# Reshaping a nanobody against a DUF596 protein

The target is a DUF596 domain-containing protein from Comamonadaceae: MIEKMLSDAEYEMVTYYGGGRSLYALWDSWENSESQSFETRRDTFVWILERLLREGRIKLHKNGVFWNSPIDEQIETFRNGFPISERDADERCTKPGAEPAYEGVGMNVWWFLDICPAGVAWREVDGSYAIAD

The starting binder is a nanobody of 118 residues: QVQLQESGGGLVQAGGSLRLSCAASGTDFIIIYMGWYRQAPGKEREFVATINKYGKIKYADSVKGRFTISRDNAKNTVYLQMNSLKPEDTAVYYCAVVALGRGLRRYWGQGTQVTVSS

A model of the two together, with the target as the first chain:
């Protein structure tokens, strides 16, 4: 269960700044997101995804194939896929064999570039979905 | 597209200083991270320092206290002030930028040689 929620005004600002863009934009789109604990930021991000999915504003896809599973299963995939902490993400990014360019940037970049299980498509005015990435 | 231009490398005696610069140019992108990585002959590329758009800085342990990263937001330029240079700092130094346009992308500079003589 998501513990952190945005007001309707905050949510609309998130969709204003992040709309049409990749999922990273949603991770970094509300006031003070960077200063929150990892757990609060993760839960808020997942809450944003769930709301956007249920409102029909977005679809998730893998390599252009849209996900058709129930929304709660899609959200659980994201929740279970996140690192346990920022430290866990940083350690995974720096172990032998890892791409050294992710040291120093960790979860803010590594996850969304290389690990994230899906991309996003945004609903257009004509009802079609445009992939953003 | 983001284009990167590095400068400031060269030959310096041990104990000396150099200042590297990397200017990012382009439109329609937000710069999320800027940073420096280095690669010595026969070794893997390694992290040196990063600075994010909020000013959060990280350093590799091997350079803490000697190197300073900074950013000029008006010029989209990152700097690496390298003091108390040692022969083991000899490497090609690469600027790296993570930028968000429609998607999130990582860009690398061409590299600049730093050689520290004993």
């Amino acid at each position: 269960m998501i513990e952190k929620m945005l007001s309707d005004a905050e949510y609309e600002m998130v969709t204003y700044y992040g709309g049409g863009r990749s999922l990273y934009a949603l991770w970094d789109s509300w006031e003070n997101s960077e200063s929150q604990s990892f757990e609060t930021r993760r839960d808020t991000f997942v809450w944003i995804l769930e709301r956007l999915l249920r409102e029909g504003r977005i679809k998730l896809h893998k390599n252009g194939v849209f996900w058709n599973s129930p929304i709660d299963e899609q959200i659980e995939t994201f929740r279970n896929g996140f690192p346990i902490s920022e430290r866990d993400a940083d350690e995974r990014c720096t172990k032998p064999g890892a791409e050294p360019a992710y040291e120093g940037v960790g979860m803010n970049v590594w996850w969304f570039l290389d690990i994230c299980p899906a991309g996003v498509a945004w609903r257009e005015v004509d009802g079609s979905y445009a992939i953003a990435d | 597209q983001v284009q990167l231009q590095e400068s400031g490398g060269g030959l310096v005696q041990a104990g000396g200083s150099l200042r590297l610069s990397c200017a990012a140019s382009g439109t329609d992108f937000i710069i999320i991270y800027m940073g420096w990585y280095r690669q010595a002959p026969g070794k893997e590329r390694e992290f040196v320092a990063t600075i994010n758009k909020y000013g959060k800085i990280k350093y590799a342990d091997s350079v803490k206290g000697r190197f300073t990263i900074s950013r000029d937001n008006a010029k989209n330029t990152v700097y690496l002030q390298m003091n108390s240079l040692k022969p083991e700092d000899t490497a090609v130094y690469y600027c790296a930028v993570v930028a968000l346009g429609r998607g999130l992308r990582r860009y690398w500079g061409q590299g600049t040689q730093v050689t520290v003589s004993s």

Numbering runs sequentially along each chain and follows no antibody scheme. The site includes helical target residues such as Y24, A25, D28, E34 and much of P100 to L113, along with loop residues G20 to S22 and strand residue I131. The nanobody meets it with its framework and its binding loops, CDR1, CDR2 and CDR3.

Nothing here is measured in a lab: structures and outcomes alike are computed predictions. Each step alters the reference, meaning the best design so far.

## Step 1: I32L and L100Q

Is the variant with I32L and L100Q a weaker or stronger partner for the target? Weaker, the prediction says. In CDR1, L32 rests against target Y24 just as isoleucine does. In CDR3, L100 lies against target Y24 and A25, whereas Q100 keeps A25, leaves Y24 and hydrogen-bonds to target S22. The lost nonpolar contact may be the cost, though the replacements are not tested separately. The starting design remains the reference.

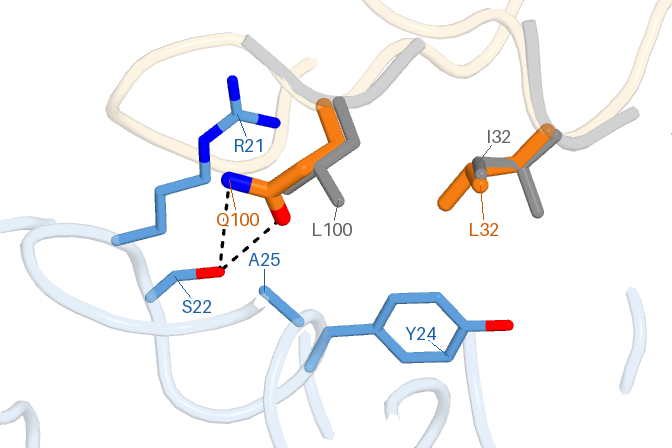
I32L and L100Q beside target R21, S22, Y24 and A25, with old side chains gray, new ones orange and target residues blue. In every panel, a dashed line is a polar contact in that particular model; some don't hold up in repeat predictions, and the text doesn't count them.

## Step 2: Y33K

Relative to the reference, is the Y33K variant a tighter or a looser binder? Far looser, as modelled. The tyrosine in CDR1 covers target V105, N108 and V109 and hydrogen-bonds to N108. With lysine, no reliable bound arrangement emerges. A flexible, charged side chain is probably a poor substitute for a ring against these valines. Y33 stays.

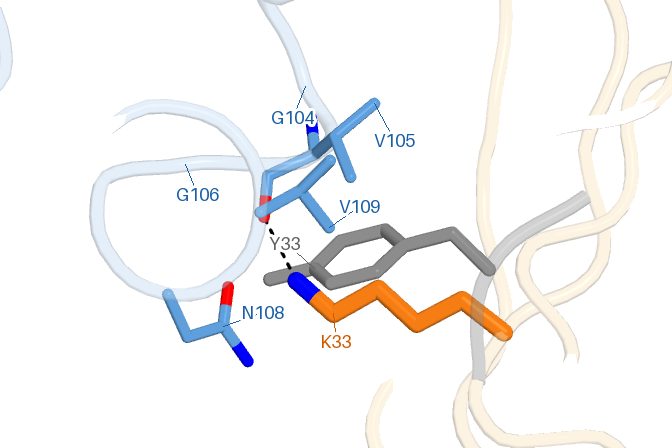
Y33K with target V105, N108 and V109.

## Step 3: R102K

Does R102K undermine what the reference already does well? No, its predicted binding roughly keeps pace. Both residues at this CDR3 position make a backbone-to-backbone hydrogen bond with target S22 and a hydrogen bond to the backbone of target I131. Lysine adds contact with target A132, while binder N52 loses its hydrogen bond to target E34. Either long, basic side chain seems able to serve here. With no gain, R102 is kept.

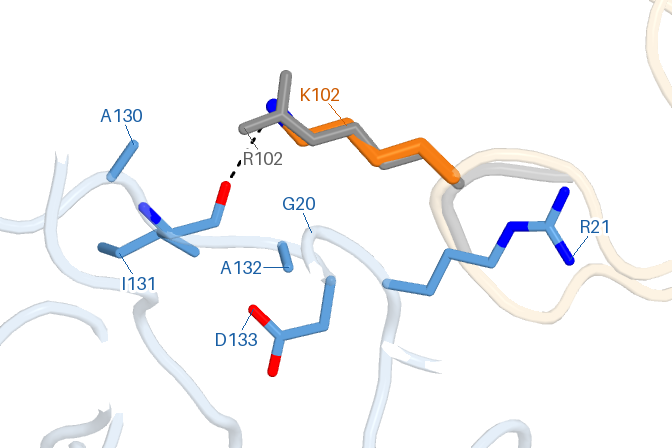
R102K near target R21, I131, A132 and D133.

## Step 4: L100S and G101F

Do L100S and G101F bring about stronger binding? No, predicted binding weakens sharply, and the nanobody cannot be placed with confidence. In the reference, these CDR3 residues sit against target Y24 and A25 (L100) and graze target R21 (G101). Serine gives up nonpolar surface, and phenylalanine adds bulk while restricting the backbone. Either could be responsible, and both are dropped.

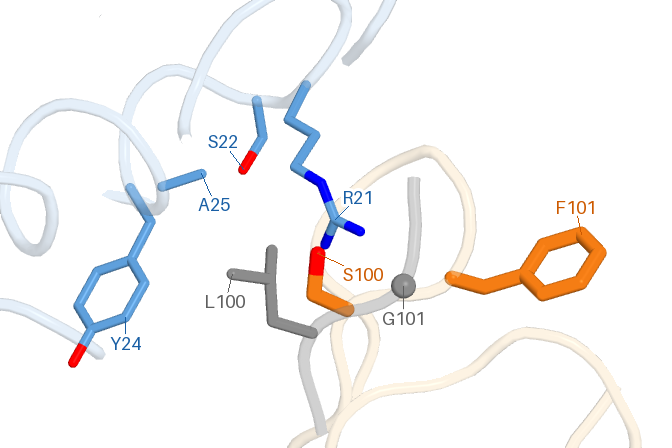
L100S and G101F with target R21, S22, Y24 and A25.

## Step 5: L100K

Is the L100K variant a weaker or stronger partner? Much weaker, it is predicted. The leucine's contact with target Y24 and A25 gives way to a complex too uncertain to interpret. This step isolates binder position 100 and, in keeping with the glutamine and serine variants, suggests that the patch prefers a hydrophobic side chain. L100 stays.

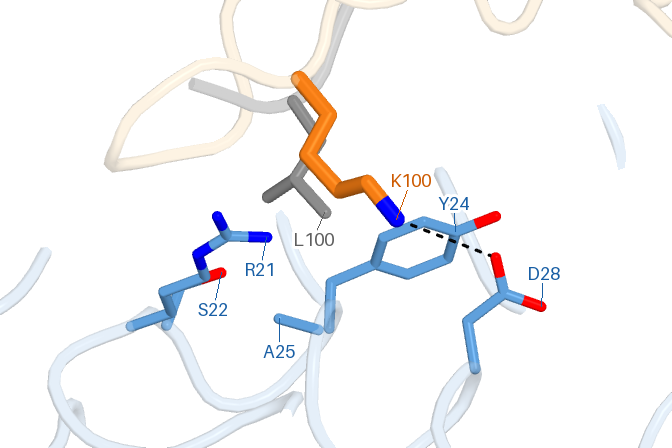
L100K with target R21, S22, Y24, A25 and D28.

## Step 6: R102K and R105H

With R102K and R105H together in CDR3, is binding tighter or looser? It is computed to be far looser, with no dependable placement on the target. Since R102K alone is about neutral, suspicion falls on R105H or the combination. Binder R102 bonds to target S22 and I131, but R105 only brushes target L113, so the contacts do not explain a loss this large. Both arginines are retained.

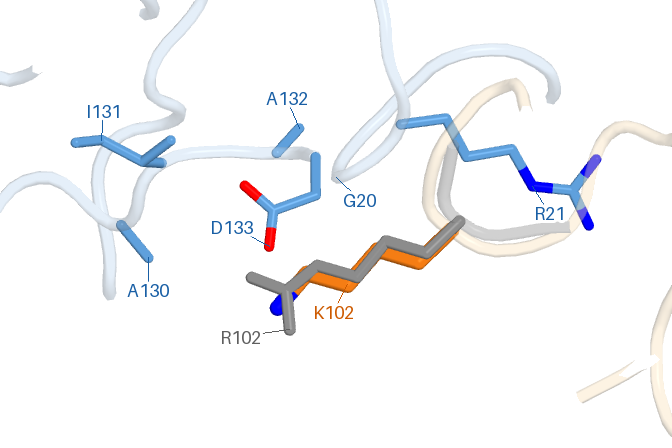
R102K with target G20, R21, I131 and A132.

## Step 7: Y33G

Does Y33G undermine the reference's hold on the target? Yes, according to the prediction. Glycine leaves only a faint touch on target V105 where the ring covers V105, N108 and V109. The neighbors adjust: binder T50 reaches target E103, and binder N52 meets V105. Meanwhile binder Y37, F47 and N52 lose contacts with target E103, G104 and E34, respectively. The adjustment apparently cannot make up for the missing ring, and Y33 stays.

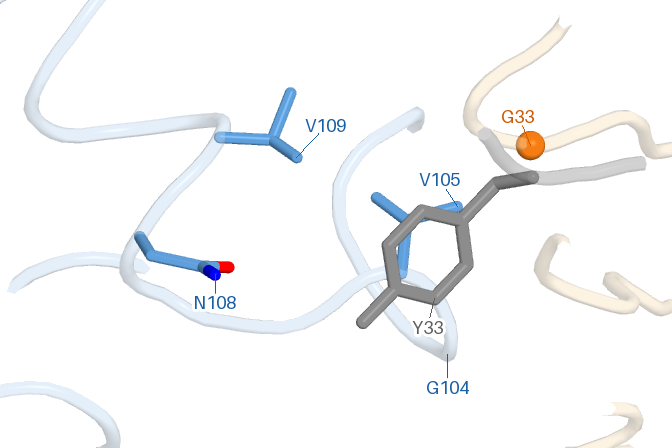
Y33G with target G104, V105, N108 and V109.

## Step 8: Y54R

Does Y54R bring about stronger binding? Yes, stronger binding is predicted. The tyrosine in CDR2 hydrogen-bonds to target D28 and leans on target E34. Arginine forms salt bridges with both, still lies against E34 and hydrogen-bonds to the backbone of D28. Binder K53 also gains a hydrogen bond to target Y17. Pairing a positive charge with this acidic patch seems to outweigh any repulsion from target R41 nearby. The Y54R variant becomes the reference.

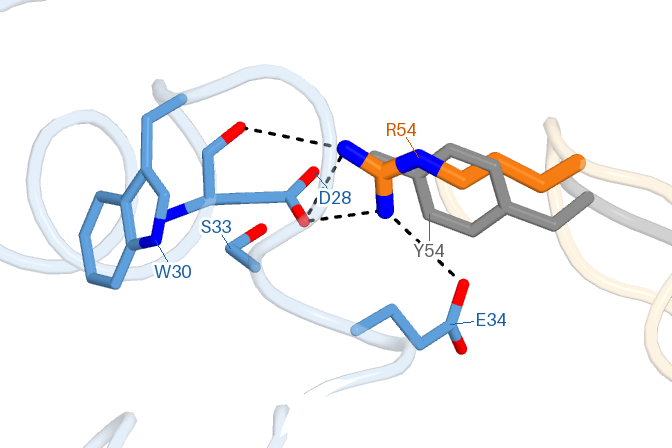
Y54R with target D28, W30, S33 and E34.

## Step 9: V98F and R106L

Do V98F and R106L make a weaker or stronger partner? A stronger one, as modelled. In CDR3, V98 reaches only target V109, while F98 spreads across target A101, Y102, V105, V109 and L113. L106 keeps the arginine's contact with target E99 and A101 but not Y102. Elsewhere, binder R45 settles against target P100, binder Y33 stops resting on target N108, and binder R54 is no longer close to target R41.

Better filling of a largely nonpolar surface is a plausible explanation, but the credit belongs to the pair. Both replacements join the reference.

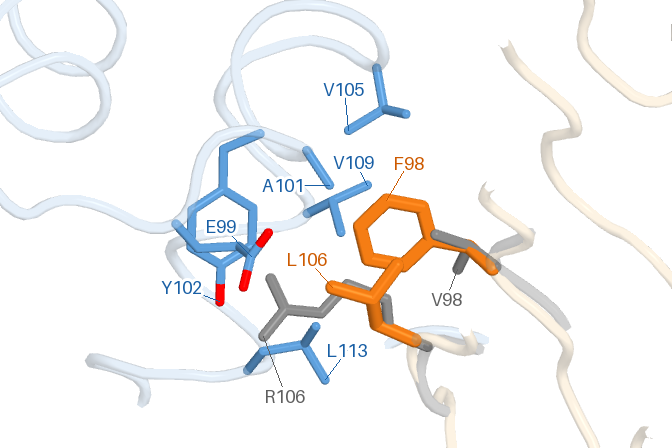
V98F and R106L with target E99, A101, Y102, V105, V109 and L113.

## Step 10: Y33W

Is the Y33W variant tighter or looser than the reference? Neither; its predicted affinity is about the same. Binder Y33 now contacts target V105 and V109 and hydrogen-bonds to the backbone of V105. Tryptophan keeps only the side-on contact with V105 at no evident cost, which suggests that a large aromatic ring matters more than the hydroxyl. Y33 is kept.

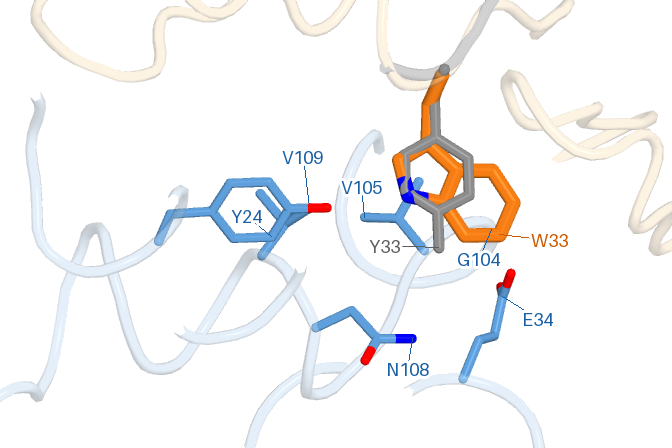
Y33W with target Y24, V105, N108 and V109.

## Step 11: T50A and R54G

Do T50A and R54G undermine what the reference does well? Yes, they lower its predicted affinity. In CDR2, A50 still touches target G104 but lacks threonine's hydrogen bond to that residue's backbone. G54 makes no lasting contact, so the salt bridges to target D28 and E34 vanish, and binder K53 loses its bond to target Y17. These lost polar interactions probably account for the decline, in unknown proportions. Neither replacement is carried forward.

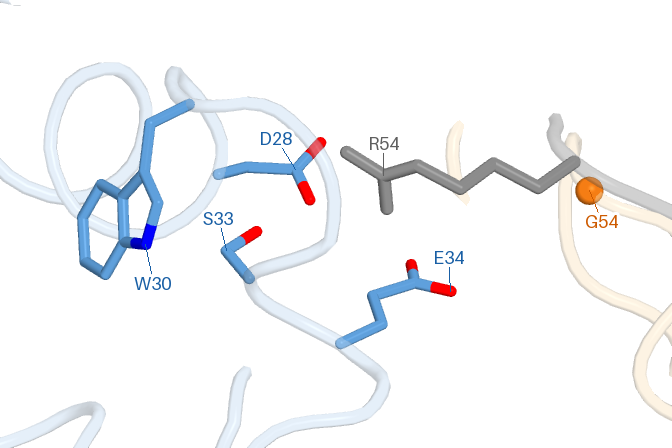
R54G with target D28, W30, S33 and E34.

## Step 12: Y33V and T50S

Do Y33V and T50S bring about stronger binding? No, computed binding weakens. Binder S50 preserves threonine's contact and hydrogen bond with target G104. Binder V33 touches target V105 but loses V109 and the hydrogen bond to V105, and binder G101 loses its backbone hydrogen bond to target R21. The missing ring is the likelier cause, though the pair leaves this open. The reference stands.

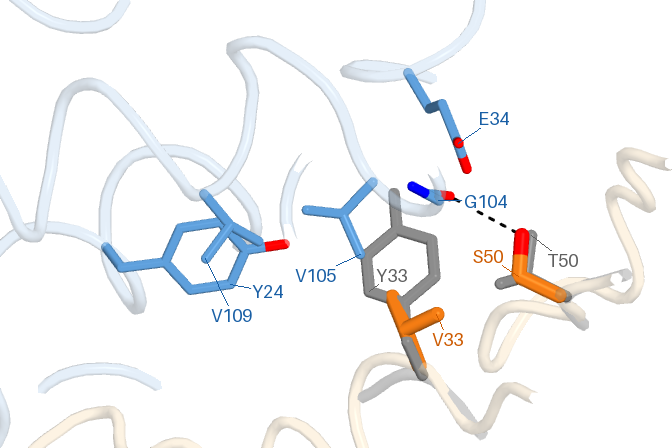
Y33V and T50S with target G104, V105 and V109.

## Step 13: F29S

Is the F29S variant a weaker or stronger partner? Stronger, the prediction says. Neither phenylalanine nor serine at this CDR1 position makes persistent contact with the target, so the contacts do not explain the gain. An effect on the loop's shape is possible but speculative. F29S joins the reference.

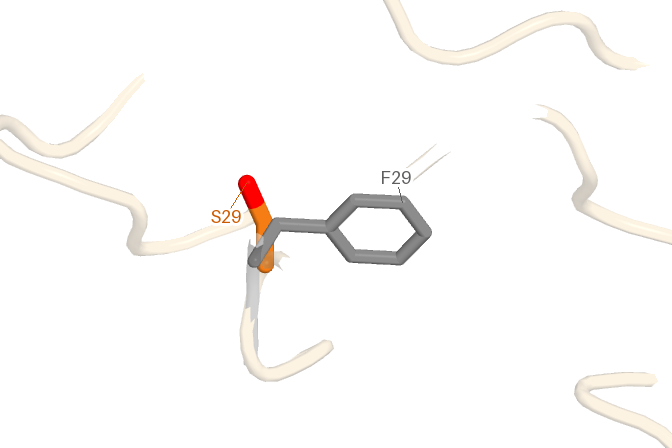
F29S, with no target residue close enough to be drawn.

## Step 14: Y33D

Is the Y33D variant a tighter or a looser binder? Looser, as computed. Aspartate retains the tyrosine's contact with target V105 but not V109. Binder F98 loses target Y102 and binder L100 loses target Y17, although binder L104 gains target L113. A short, charged side chain seems ill suited to the valines, consistent with only aromatic residues holding up at this position. Y33 stays.

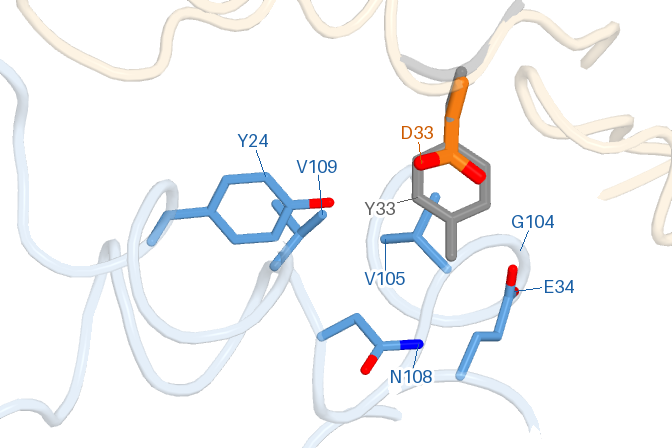
Y33D with target Y24, V105, N108 and V109.

## Step 15: F98V and L106E

Do F98V and L106E undermine the reference's binding? Yes, severely, in the prediction. Binder V98 retreats to target V109 alone, giving up A101, Y102, V105 and L113. Binder L106 lies against target E99 and A101, whereas E106 merely skims A101 and Y102. Binder L100 loses target Y17, and new contacts from binder K58 to target D90 and binder L104 to target L113 do not compensate. Lost nonpolar coverage and a negative charge near target E99 may both contribute. Both replacements are dropped.

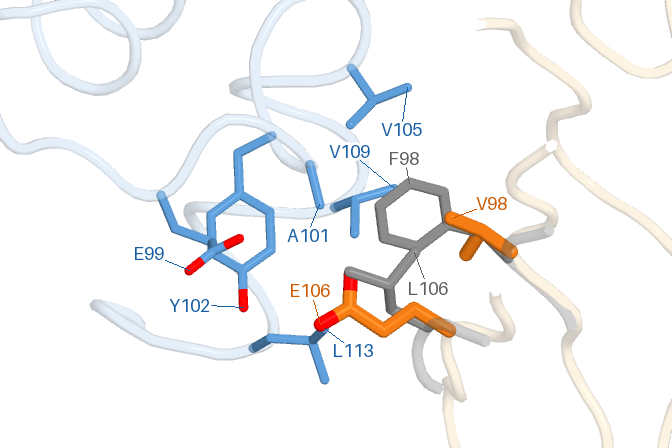
F98V and L106E with target E99, A101, Y102, V105, V109 and L113.

## The resulting design

The best design overall carries F29S, Y54R, V98F and R106L: QVQLQESGGGLVQAGGSLRLSCAASGTDSIIIYMGWYRQAPGKEREFVATINKRGKIKYADSVKGRFTISRDNAKNTVYLQMNSLKPEDTAVYYCAVFALGRGLRLYWGQGTQVTVSS

It is predicted to bind far better than the starting nanobody, and its interface is modelled with confidence.

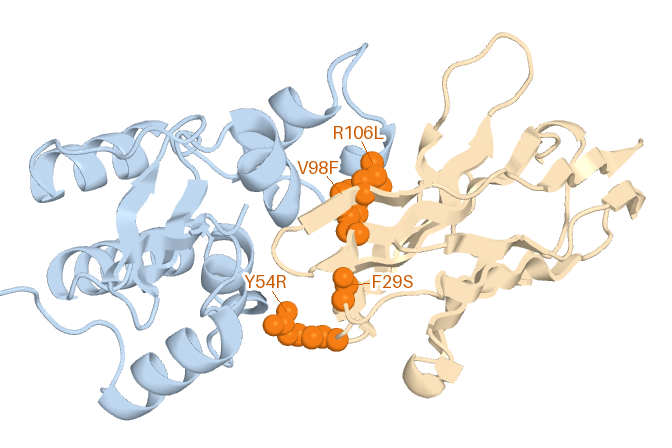
The whole final complex, with the target pale blue, the binder pale orange and side chains that differ from the start as orange spheres.

## What this target wants from a binder

The predictions favor aromatic and nonpolar cover for the target surface from A101 to L113. That means tyrosine or tryptophan at binder position 33, and F98 with L106, which are supported only as a pair. Target Y24 and A25 appear to want a hydrophobic residue such as leucine at binder position 100. Acidic target D28 and E34 favor arginine at binder position 54, beside K53.

Binder position 102 accepts arginine or, as a lone replacement, lysine. Serine is preferred to phenylalanine at position 29 for unclear reasons. Binder Y37, F47, T50 and W108 contact the target between P100 and G104, but none is tested alone.

The predictions argue against small or charged residues at binder position 33 and polar or charged ones at 100. They also disfavor the pairs T50A with R54G, R102K with R105H, and F98V with L106E.